Reading the interface between a minibinder and a Rugamonas protein

A phenylalanine on a loop is the most distinctive feature of this site, which also holds a second phenylalanine, several glycines and scattered acidic side chains. The target is a PEP-CTERM protein-sorting domain-containing protein from Rugamonas, possibly just one domain of it, and the binder has 77 residues.

Target sequence: MKTRWLRSLSALLLGLPLAAPLQATEILLNGGFETGDFTGWNVGPNPGAGGCDQPWTVAASGSECQPLGAPVGGFGAYTSLDGSGPLTRTISQSFVLAGLSAATLAWSEAAQVDNFGSLPREFSIDLRDAGNVLIANLYNEAFAAGASTGFGLTAHSLDLSALLAAHVGENLNIAFSTIVPENFAGPAGFLLDAVSLDVTAAVPEPASLPLLAIGAAAAACAARRPRSS

Starting binder: GESIRAYKKGGKISILYRSDDVYILVQILSDDEIIVAVNGEEPQTIKAKVVKDGDIAKVEFEYDDKIYTLEAKLKEL

Here is the predicted structure of the unmutated complex.
Amino acid sequence: MKTRWLRSLSALLLGLPLAAPLQATEILLNGGFETGDFTGWNVGPNPGAGGCDQPWTVAASGSECQPLGAPVGGFGAYTSLDGSGPLTRTISQSFVLAGLSAATLAWSEAAQVDNFGSLPREFSIDLRDAGNVLIANLYNEAFAAGASTGFGLTAHSLDLSALLAAHVGENLNIAFSTIVPENFAGPAGFLLDAVSLDVTAAVPEPASLPLLAIGAAAAACAARRPRSS
Amino acid sequence: GESIRAYKKGGKISILYRSDDVYILVQILSDDEIIVAVNGEEPQTIKAKVVKDGDIAKVEFEYDDKIYTLEAKLKEL
């Protein structure tokens, strides 16, 4: 019996799996818009007639009404307006996550917003459930009333590890929206590009199962020791 | 500071004026009528003097007992 326990403990130690390297996996499709269209994306609401009233559109350049710089990789998602509104324009993707240890959302944006209205215009990133009910506002950028705001393509990154770990197995949606609360409020243009959601899988604790088995074997050995009787 | 620009797109002429004290959006409707919004207030259709001289647009109007004269070079879009 003691010799069988020592062989079992040795077999458990020799049988420990090598931990696999953790790899980040890209969850989103076509986040760089390299297909030249919205393949992989849900589009809507997305009102606009074209020209200076451009709905979210995958293109090599923005509307001439609000010039923006070039995208990364030749294509990006552009939207613009001049006097249109109120409106919201949204692109989104749905996904289901397995157990994870890390999640990072990244994107790049550029804007030129001349806000002649009384209310801010906004760019928002939202996490939503399968019914499109808000779970969390991940990012909100406000373009103040009365201001002229412009910037070139700028990279952003958010750590979503804790938030997304709480929603494993759920049907989730990440939505990117431009929000214009009023009409006759001046021109605006926006570029979204280089969108990614990198997720690192959770690894089962390889030591917890063998440590529990070793502990159970050690306890069983202690229980089988000669009684002081 | 102070900035002004104007453009013509699809037959519409717009003037965008900003100073430290006021921001004004104008859309020209005719030689004597504009839509104007001042400081994000409700847009109003009012009488104005409108002169187009080549690529220069000039607009004169009264709003809240002040006379505004805006002049800007048009950019075709």
């Amino acid at each position: 019996m003691k010799t069988r326990w020592l062989r079992s403990l040795s077999a458990l130690l020799l049988g420990l799996p090598l931990a696999a390297p953790l790899q980040a996996t890209e969850i989103l499709l076509n986040g760089g818009f390299e297909t030249g269209d919205f393949t992989g994306w849900n589009v809507g609401p997305n009102p606009g007639a074209g020209g200076c009233d451009q709905p979210w559109t995958v293109a090599a350049s923005g509307s001439e009404c609000q010039p923006l710089g070039a995208p990364v990789g030749g294509f990006g998602a552009y939207t613009s307006l001049d006097g249109s509104g109120p409106l919201t324009r949204t692109i989104s993707q749905s996904f289901v996550l397995a157990g994870l240890s890390a999640a990072t959302l990244a994107w790049s944006e550029a804007a030129q917003v001349d806000n002649f209205g009384s209310l801010p215009r906004e760019f928002s990133i939202d996490l939503r459930d399968a019914g499109n009910v808000l779970i969390a506002n991940l990012y909100n950028e406000a373009f103040a009333a009365g201001a002229s705001t412009g910037f070139g393509l700028t990279a952003h990154s958010l750590d979503l590890s804790a938030l997304l770990a709480a929603h494993v197995g759920e049907n989730l949606n990440i939505a990117f929206s431009t929000i214009v609360p009023e009409n006759f409020a001046g021109p605006a243009g926006f570029l979204l590009d280089a969108v990614s959601l990198d997720v690192t899988a959770a690894v089962p604790e390889p030591a917890s199962l063998p440590l529990l088995a070793i502990g159970a074997a050690a306890a069983a050995c202690a229980a089988r020791r000669p009684r002081s009787s | 500071g102070e900035s002004i620009r104007a453009y013509k797109k699809g037959g519409k002429i717009s003037i965008l004026y900003r100073s430290d004290d006021v921001y004004i959006l104008v859309q020209i409707l005719s030689d004597d009528e504009i839509i104007v919004a001042v400081n994000g207030e409700e847009p109003q259709t009012i009488k104005a003097k409108v002169v187009k001289d080549g690529d220069i647009a000039k607009v004169e109007f009264e709003y809240d007992d002040k006379i505004y004269t805006l002049e800007a070079k048009l950019k075709e879009l």

All structures and effects described here come from computation, not from experiment. Each design edits the parent, meaning the best binder so far, and is compared with it.

What does Y23R+T69E do? The binder's Tyr23 rests against target Phe116 and Gly146 and hydrogen-bonds to the Gly117 backbone, while its Thr69 has no steady contact. The pair is predicted to be harmless, with no real gain, so the parent stays. Arg23 keeps the tyrosine's contacts and adds a bond to the Phe116 backbone, and binder Arg18 trades contact with target Ala147 for a salt bridge to Asp114. Arginine's long chain and polar tip can apparently stand in for tyrosine here.

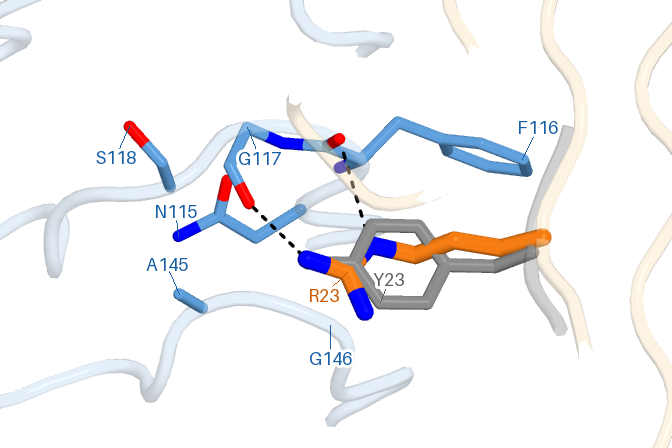
Y23R near target Phe116, Gly117 and Gly146, with the old side chain gray, the new one orange and target residues blue. The close-ups each come from a single predicted structure, whose polar contacts are dashed; some don't hold up in repeat predictions, and the text doesn't count them.

How does Y7T+I24V fare? Binder Tyr7 lies against target Asp82 and hydrogen-bonds to it, and binder Ile24 only grazes Phe116. Predicted binding is far weaker, and the model finds no reliable placement for the binder. Threonine keeps a hydroxyl but may be too short to reach Asp82, although I24V could share the blame.

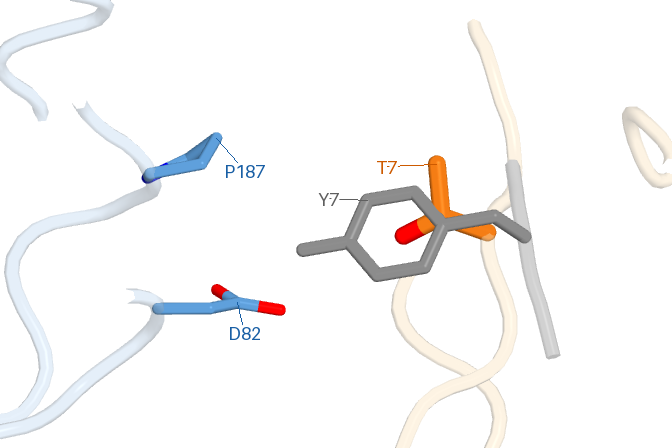
Y7T laid onto the parent's pose, with target Asp82 and Pro187.

What happens with Y23R+I35K? Binder Tyr23 again starts beside target Phe116, Gly117 and Gly146, and binder Ile35 touches Phe184. The modelled interaction gets stronger, and this design becomes the parent. Arg23 and Arg18 behave as before, Lys35 still touches Phe184, and binder Gly40 gains a backbone bond to Phe116. The contrast with Y23R+T69E hints that lysine suits this acidic site, but neither edit is tested alone.

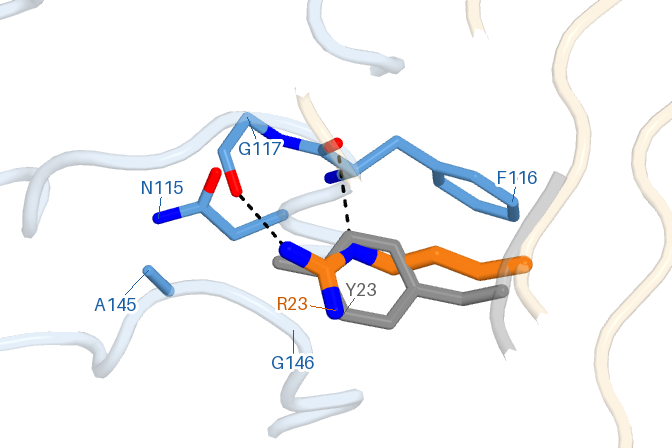
Y23R beside target Phe116, Gly117 and Gly146.

What follows from S14R+I24W? Binder Ser14 is only just in touch with target Asp82, as Ile24 is with Phe116. The pair is predicted to destabilize the complex severely, leaving no trustworthy arrangement of the chains. Strand side chains alternate between faces, so position 24 probably points into the binder, where tryptophan might disrupt the fold. The effect of Arg14 cannot be separated out.

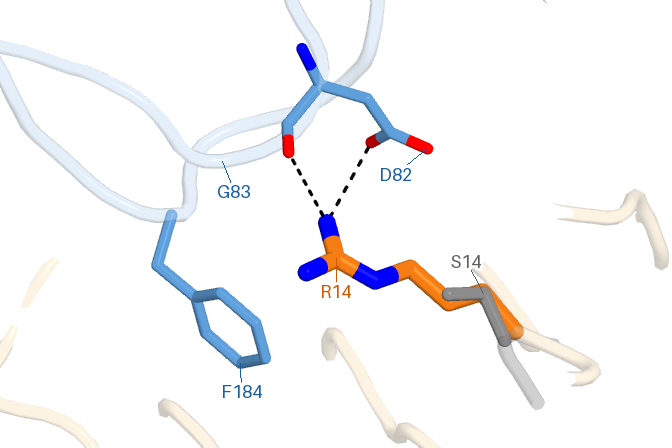
S14R with target Asp82, Gly83 and Phe184.

How does L25M affect the complex? Binder Leu25 nestles among target Phe116, Phe184 and Ala185. Predicted binding is weaker, so leucine stays. Met25 keeps those neighbors and also reaches Gly186, while binder Lys9 loses target Cys65. Branched leucine may fit between the rings better than flexible methionine, despite the latter's longer reach.

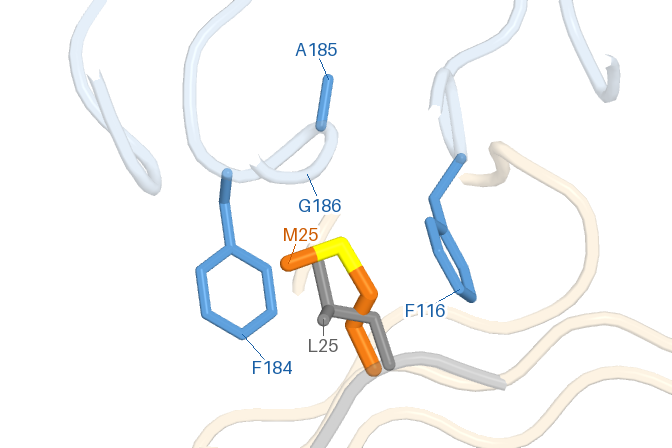
L25M among target Phe116, Phe184, Ala185 and Gly186.

What is the effect of Y17W+Q27N? Binder Tyr17 has only a glancing contact with target Phe116, while binder Gln27 leans on Phe184. The modelled interaction gets much weaker, and the binder's position becomes uncertain. The shorter asparagine might fall short of Phe184, or tryptophan might crowd the binder's fold, but no dependable contacts are available to decide.

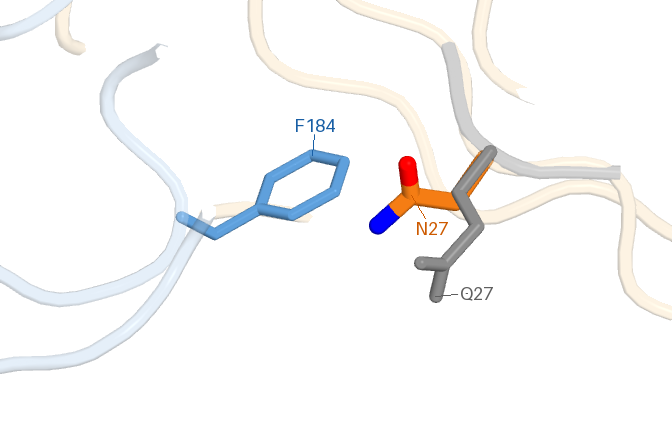
Q27N laid onto the parent's pose, next to target Phe184.

And A37R, on the fourth strand? The small binder residue Ala37 touches only target Phe184. This edit is predicted to stabilize the complex and is carried forward. Arg37 contacts Gly117 and Phe184, forms a salt bridge with Glu182, and hydrogen-bonds to the backbone of Asn183 and Phe184. These gains probably outweigh the bonds that binder Arg23 and Gly40 lose to the Phe116 backbone, since arginine offers both a greasy stem for the ring and a charged tip for the loop's oxygens.

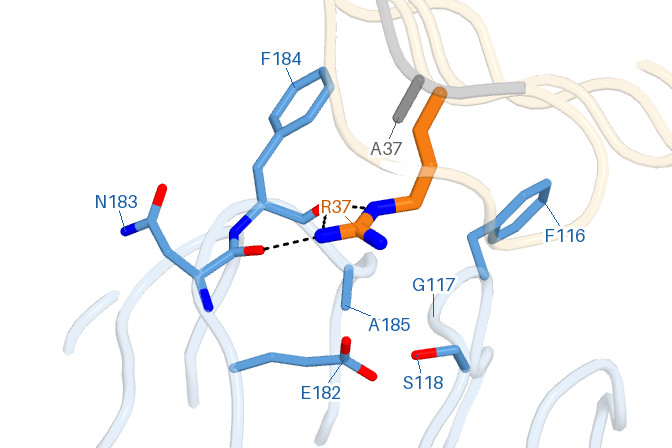
A37R with target Gly117, Glu182, Asn183 and Phe184.

Does Y17F change anything? Binder Tyr17 hardly meets target Phe116. Predicted binding is essentially unchanged, and the parent is retained. Phe17 is just as peripheral, though binder Arg18 picks up a bond to the target's Ala147 backbone. The tyrosine hydroxyl seems dispensable.

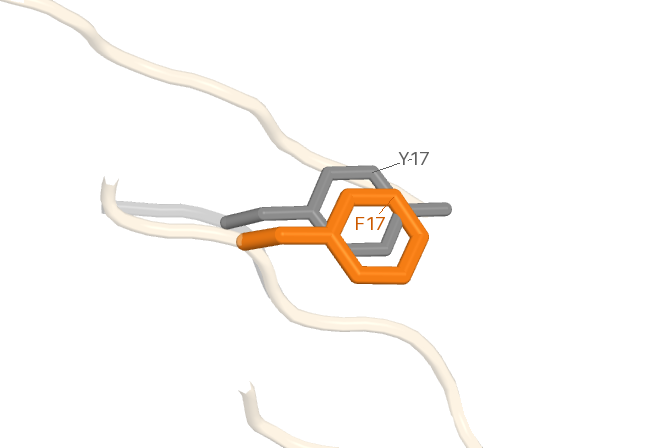
Y17F, with no target residue close enough to be drawn.

Where does Q27L+G40Q lead? Binder Gln27 sits against target Phe184, and the binder's loop residue Gly40 skims Phe116, Gly117 and Ser118. The pair is predicted to be very harmful. Leu27 keeps Phe184 and Gln40 meets Gly117 and Gly146, but binder Arg18 loses Phe116 and its bond to Gly146, while the backbone bond from binder Arg23 moves from Gly117 to Gly146. A side chain at position 40 may crowd this corner, though Q27L could also contribute.

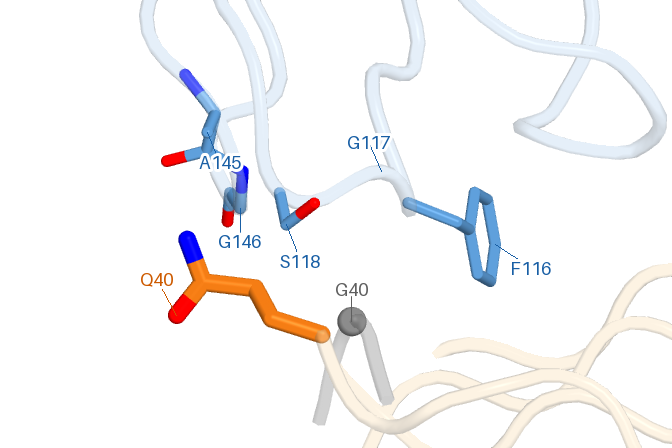
G40Q near target Phe116, Gly117 and Gly146.

What about K9Y+V26F? Binder Lys9 starts out by the target's Cys52 and Cys65, and binder Val26 just brushes Phe184. The modelled interaction gets weaker, and neither edit is kept. Tyr9 lies instead by Asp82, Gly83 and Phe184, Phe26 remains marginal, and binder Tyr7, Leu16 and Arg18 gain contacts. Those gains do not explain the decline, which might reflect leaving the cysteines, losing a positive charge or straining the fold.

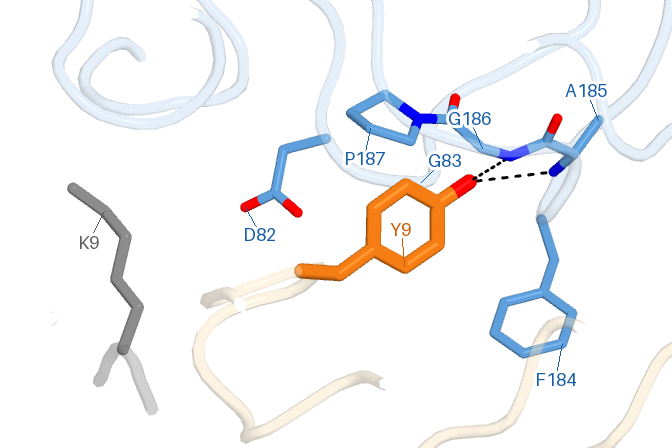
K9Y with target Asp82, Gly83 and Phe184, the old binder laid onto the new pose.

How does L16W+R37K turn out? Binder Leu16 touches target Phe116 and Pro187, and binder Arg37 engages Gly117 and the loop from Glu182 to Phe184. Predicted binding is much weaker. Trp16 loses Pro187, and binder Arg18 loses Phe116. Lys37 keeps its Phe184 contact and Asn183 bond but misses the Glu182 salt bridge. Tryptophan may be too bulky, and lysine may be unable to match arginine's broad hydrogen-bonding tip.

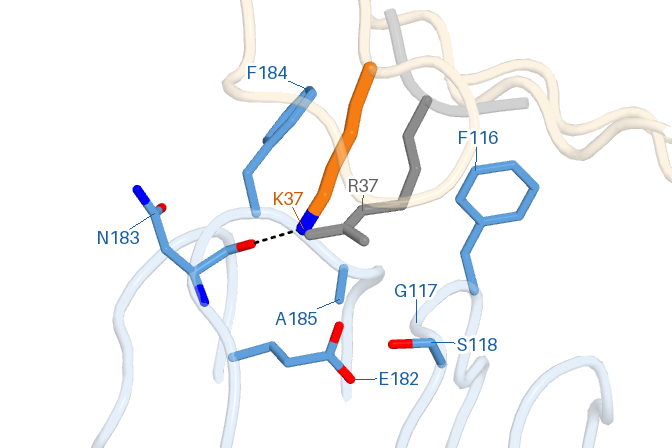
R37K with target Glu182, Asn183 and Phe184.

What comes of K35Q+P43Y? Both Lys35 and Pro43 of the binder lie against target Phe184. The edits are predicted to destabilize the complex greatly, and no binding geometry can be trusted. Losing lysine's charge or swapping a rigid loop proline for a large ring could each be responsible.

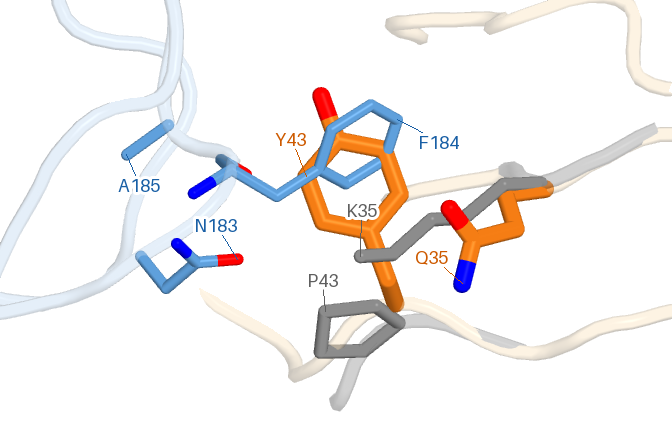
K35Q+P43Y laid onto the parent's pose, near target Asn183, Phe184 and Ala185.

What does the isomer swap L16I do? Binder Leu16 spans target Phe116 and Pro187. The modelled interaction gets far weaker. Ile16 retains Phe116 but, like Trp16, loses Pro187. Isoleucine is as large and greasy as leucine but branches closer to the backbone, so exact shape appears to matter here.

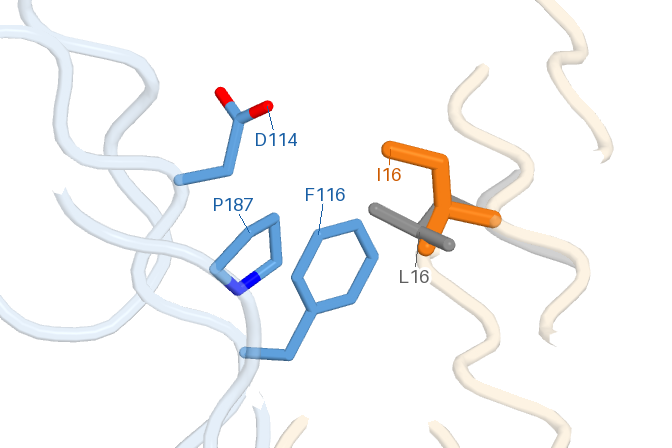
L16I with target Asp114, Phe116 and Pro187.

How does the complex respond to V36I+R37M? Binder Val36 is at the fringe of target Phe184, while Arg37 pairs with Glu182 and bonds to the nearby backbone. The combination is predicted to be strongly harmful. Ile36 stays at the fringe, and Met37 touches Phe116, Gly117, Phe184 and Ala185 without any polar bond. Nonpolar contact probably cannot replace arginine's network, although V36I is not tested separately.

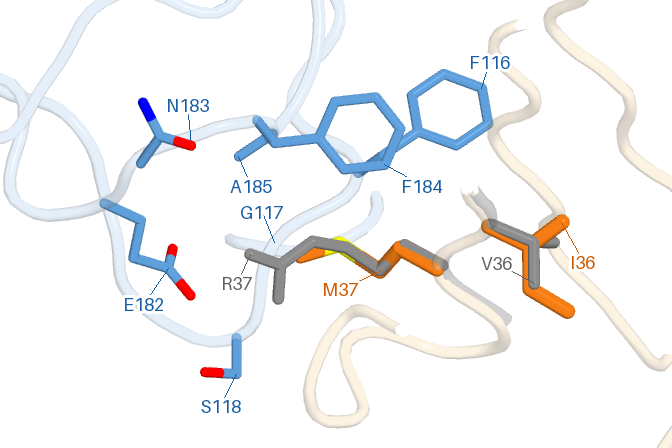
V36I+R37M with target Phe116, Glu182, Phe184 and Ala185.

What results from S14K+R23N? Binder Ser14 has no steady contact in this parent, and binder Arg23 touches target Phe116 and Gly146 and bonds to the Gly117 backbone. Predicted binding is stronger, so both edits enter the parent. Lys14 forms a salt bridge and a backbone hydrogen bond with Asp82, while Asn23 keeps only Phe116. Binder Arg18 gains backbone bonds to Asn115 and Ala147, Tyr7 reaches Cys65, and Arg5 loses its salt bridge to Asp114. The new charge pair and the extra Arg18 bonds are both plausible causes.

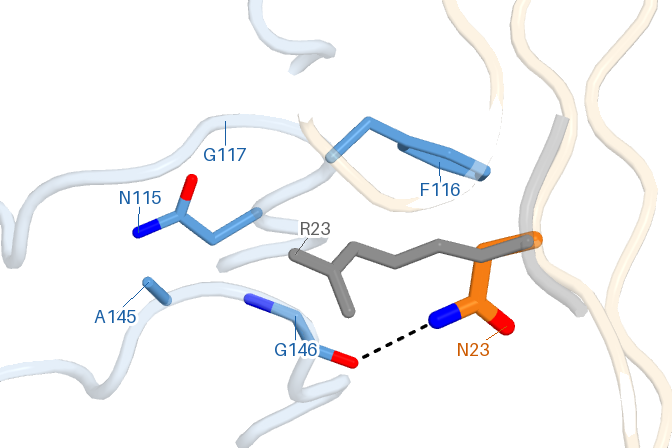
R23N near target Phe116, Gly117 and Gly146.

What does R18L+V36Q bring? Binder Arg18 pairs with target Asp114, bonds to the backbone of Asn115, Gly146 and Ala147, and lies along Phe116, Ala147 and Ser148. Binder Val36 scarcely reaches Phe184. The pair is predicted to destabilize the complex and is dropped. Leu18 keeps only Phe116 and Ser148, Gln36 stays peripheral, and binder Lys9 loses its salt bridge to Glu64. Binder Arg5 takes over Asp114, but that probably cannot replace the backbone bonds.

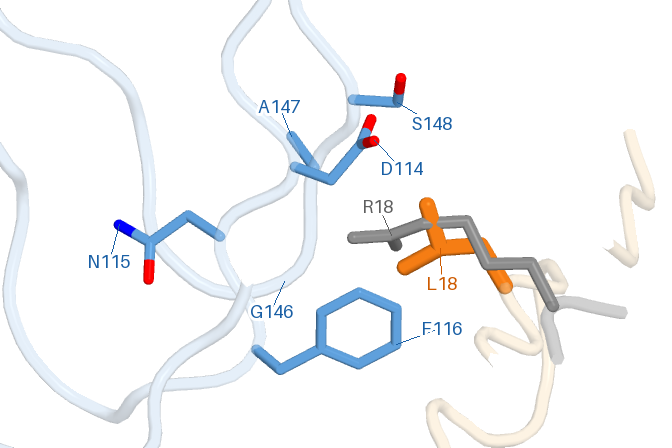
R18L with target Asp114, Phe116, Ala147 and Ser148.

How does R5G+N23V compare? Binder Arg5 now hydrogen-bonds to target Gln66 and the Cys65 backbone, and binder Asn23 touches Phe116. Predicted binding is far weaker. Gly5 has no lasting contact, Val23 still meets Phe116, and binder Tyr7 and Lys9 lose contacts with Cys65, Gly51 and Glu64. Glycine removes hydrogen bonds and may loosen the first strand, though valine's share is unknown.

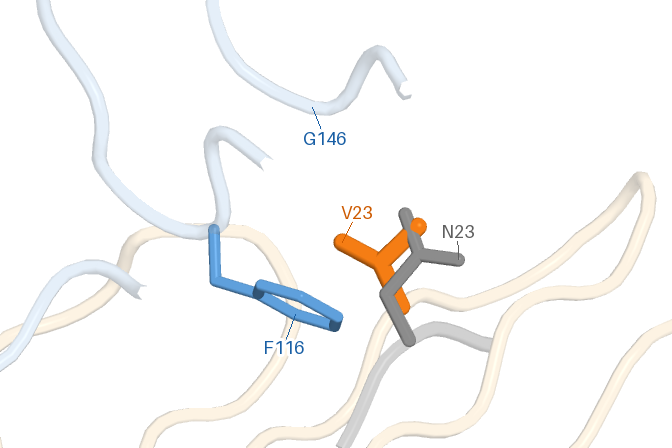
N23V with target Phe116 and Gly146.

What is the effect of L77K? The binder's C-terminal Leu77 rests on target Glu64 and Cys65. The modelled interaction gets weaker, so the parent stands. Lys77 forms a salt bridge with Glu64 but leaves Cys65, as does binder Tyr7, and binder Arg5 shifts from Cys65 and Gln66 to Asp114. An exposed charge pair seems a poor trade for close contact with this loop.

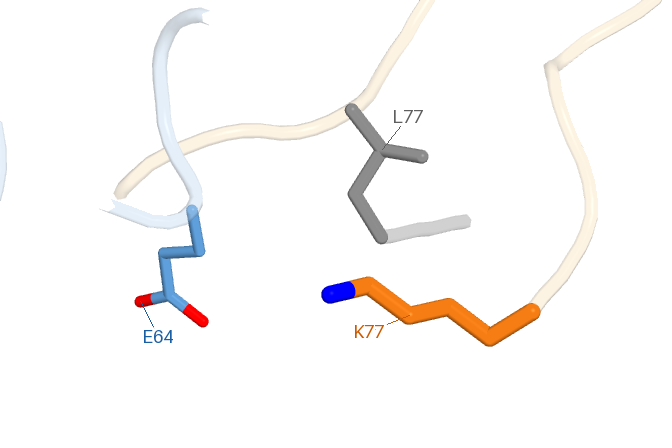
L77K with target Glu64, the old binder laid onto the new pose.

The best design overall differs from the start by S14K+Y23N+I35K+A37R. Its predicted binding is far stronger, and its interface is modelled with confidence.

Final binder: GESIRAYKKGGKIKILYRSDDVNILVQILSDDEIKVRVNGEEPQTIKAKVVKDGDIAKVEFEYDDKIYTLEAKLKEL

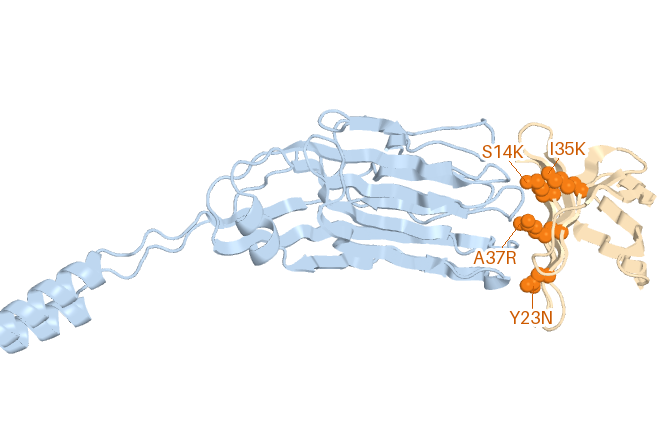
The final complex, target pale blue and binder pale orange, with side chains that differ from the start as orange spheres.

The predictions favor a nonpolar center fitted to target Phe116, Phe184 and Pro187, with leucine at binder positions 16 and 25. Binder Gln27, Lys35 and Pro43 surround Phe184, and position 23 accommodates tyrosine, arginine or asparagine beside Phe116. Around this center they favor long, positive side chains: Arg37 for target Glu182 and its neighboring backbone, Arg18 for Asp114 and the nearby backbone, and Lys14 for Asp82, which binder Tyr7 also engages. Binder Arg5, Lys9 and Leu77 hold the target loop from Glu64 to Gln66. The clearest evidence concerns positions 16, 25, 37 and 77, where single edits isolate the effect.

The predictions argue against reshaping the central leucines or trading Leu77 for a charge. More tentatively, since these edits come in pairs, they disfavor replacing Arg18 or Arg37, removing the side chain at position 5, shortening Tyr7, and adding bulk at positions 24 or 40.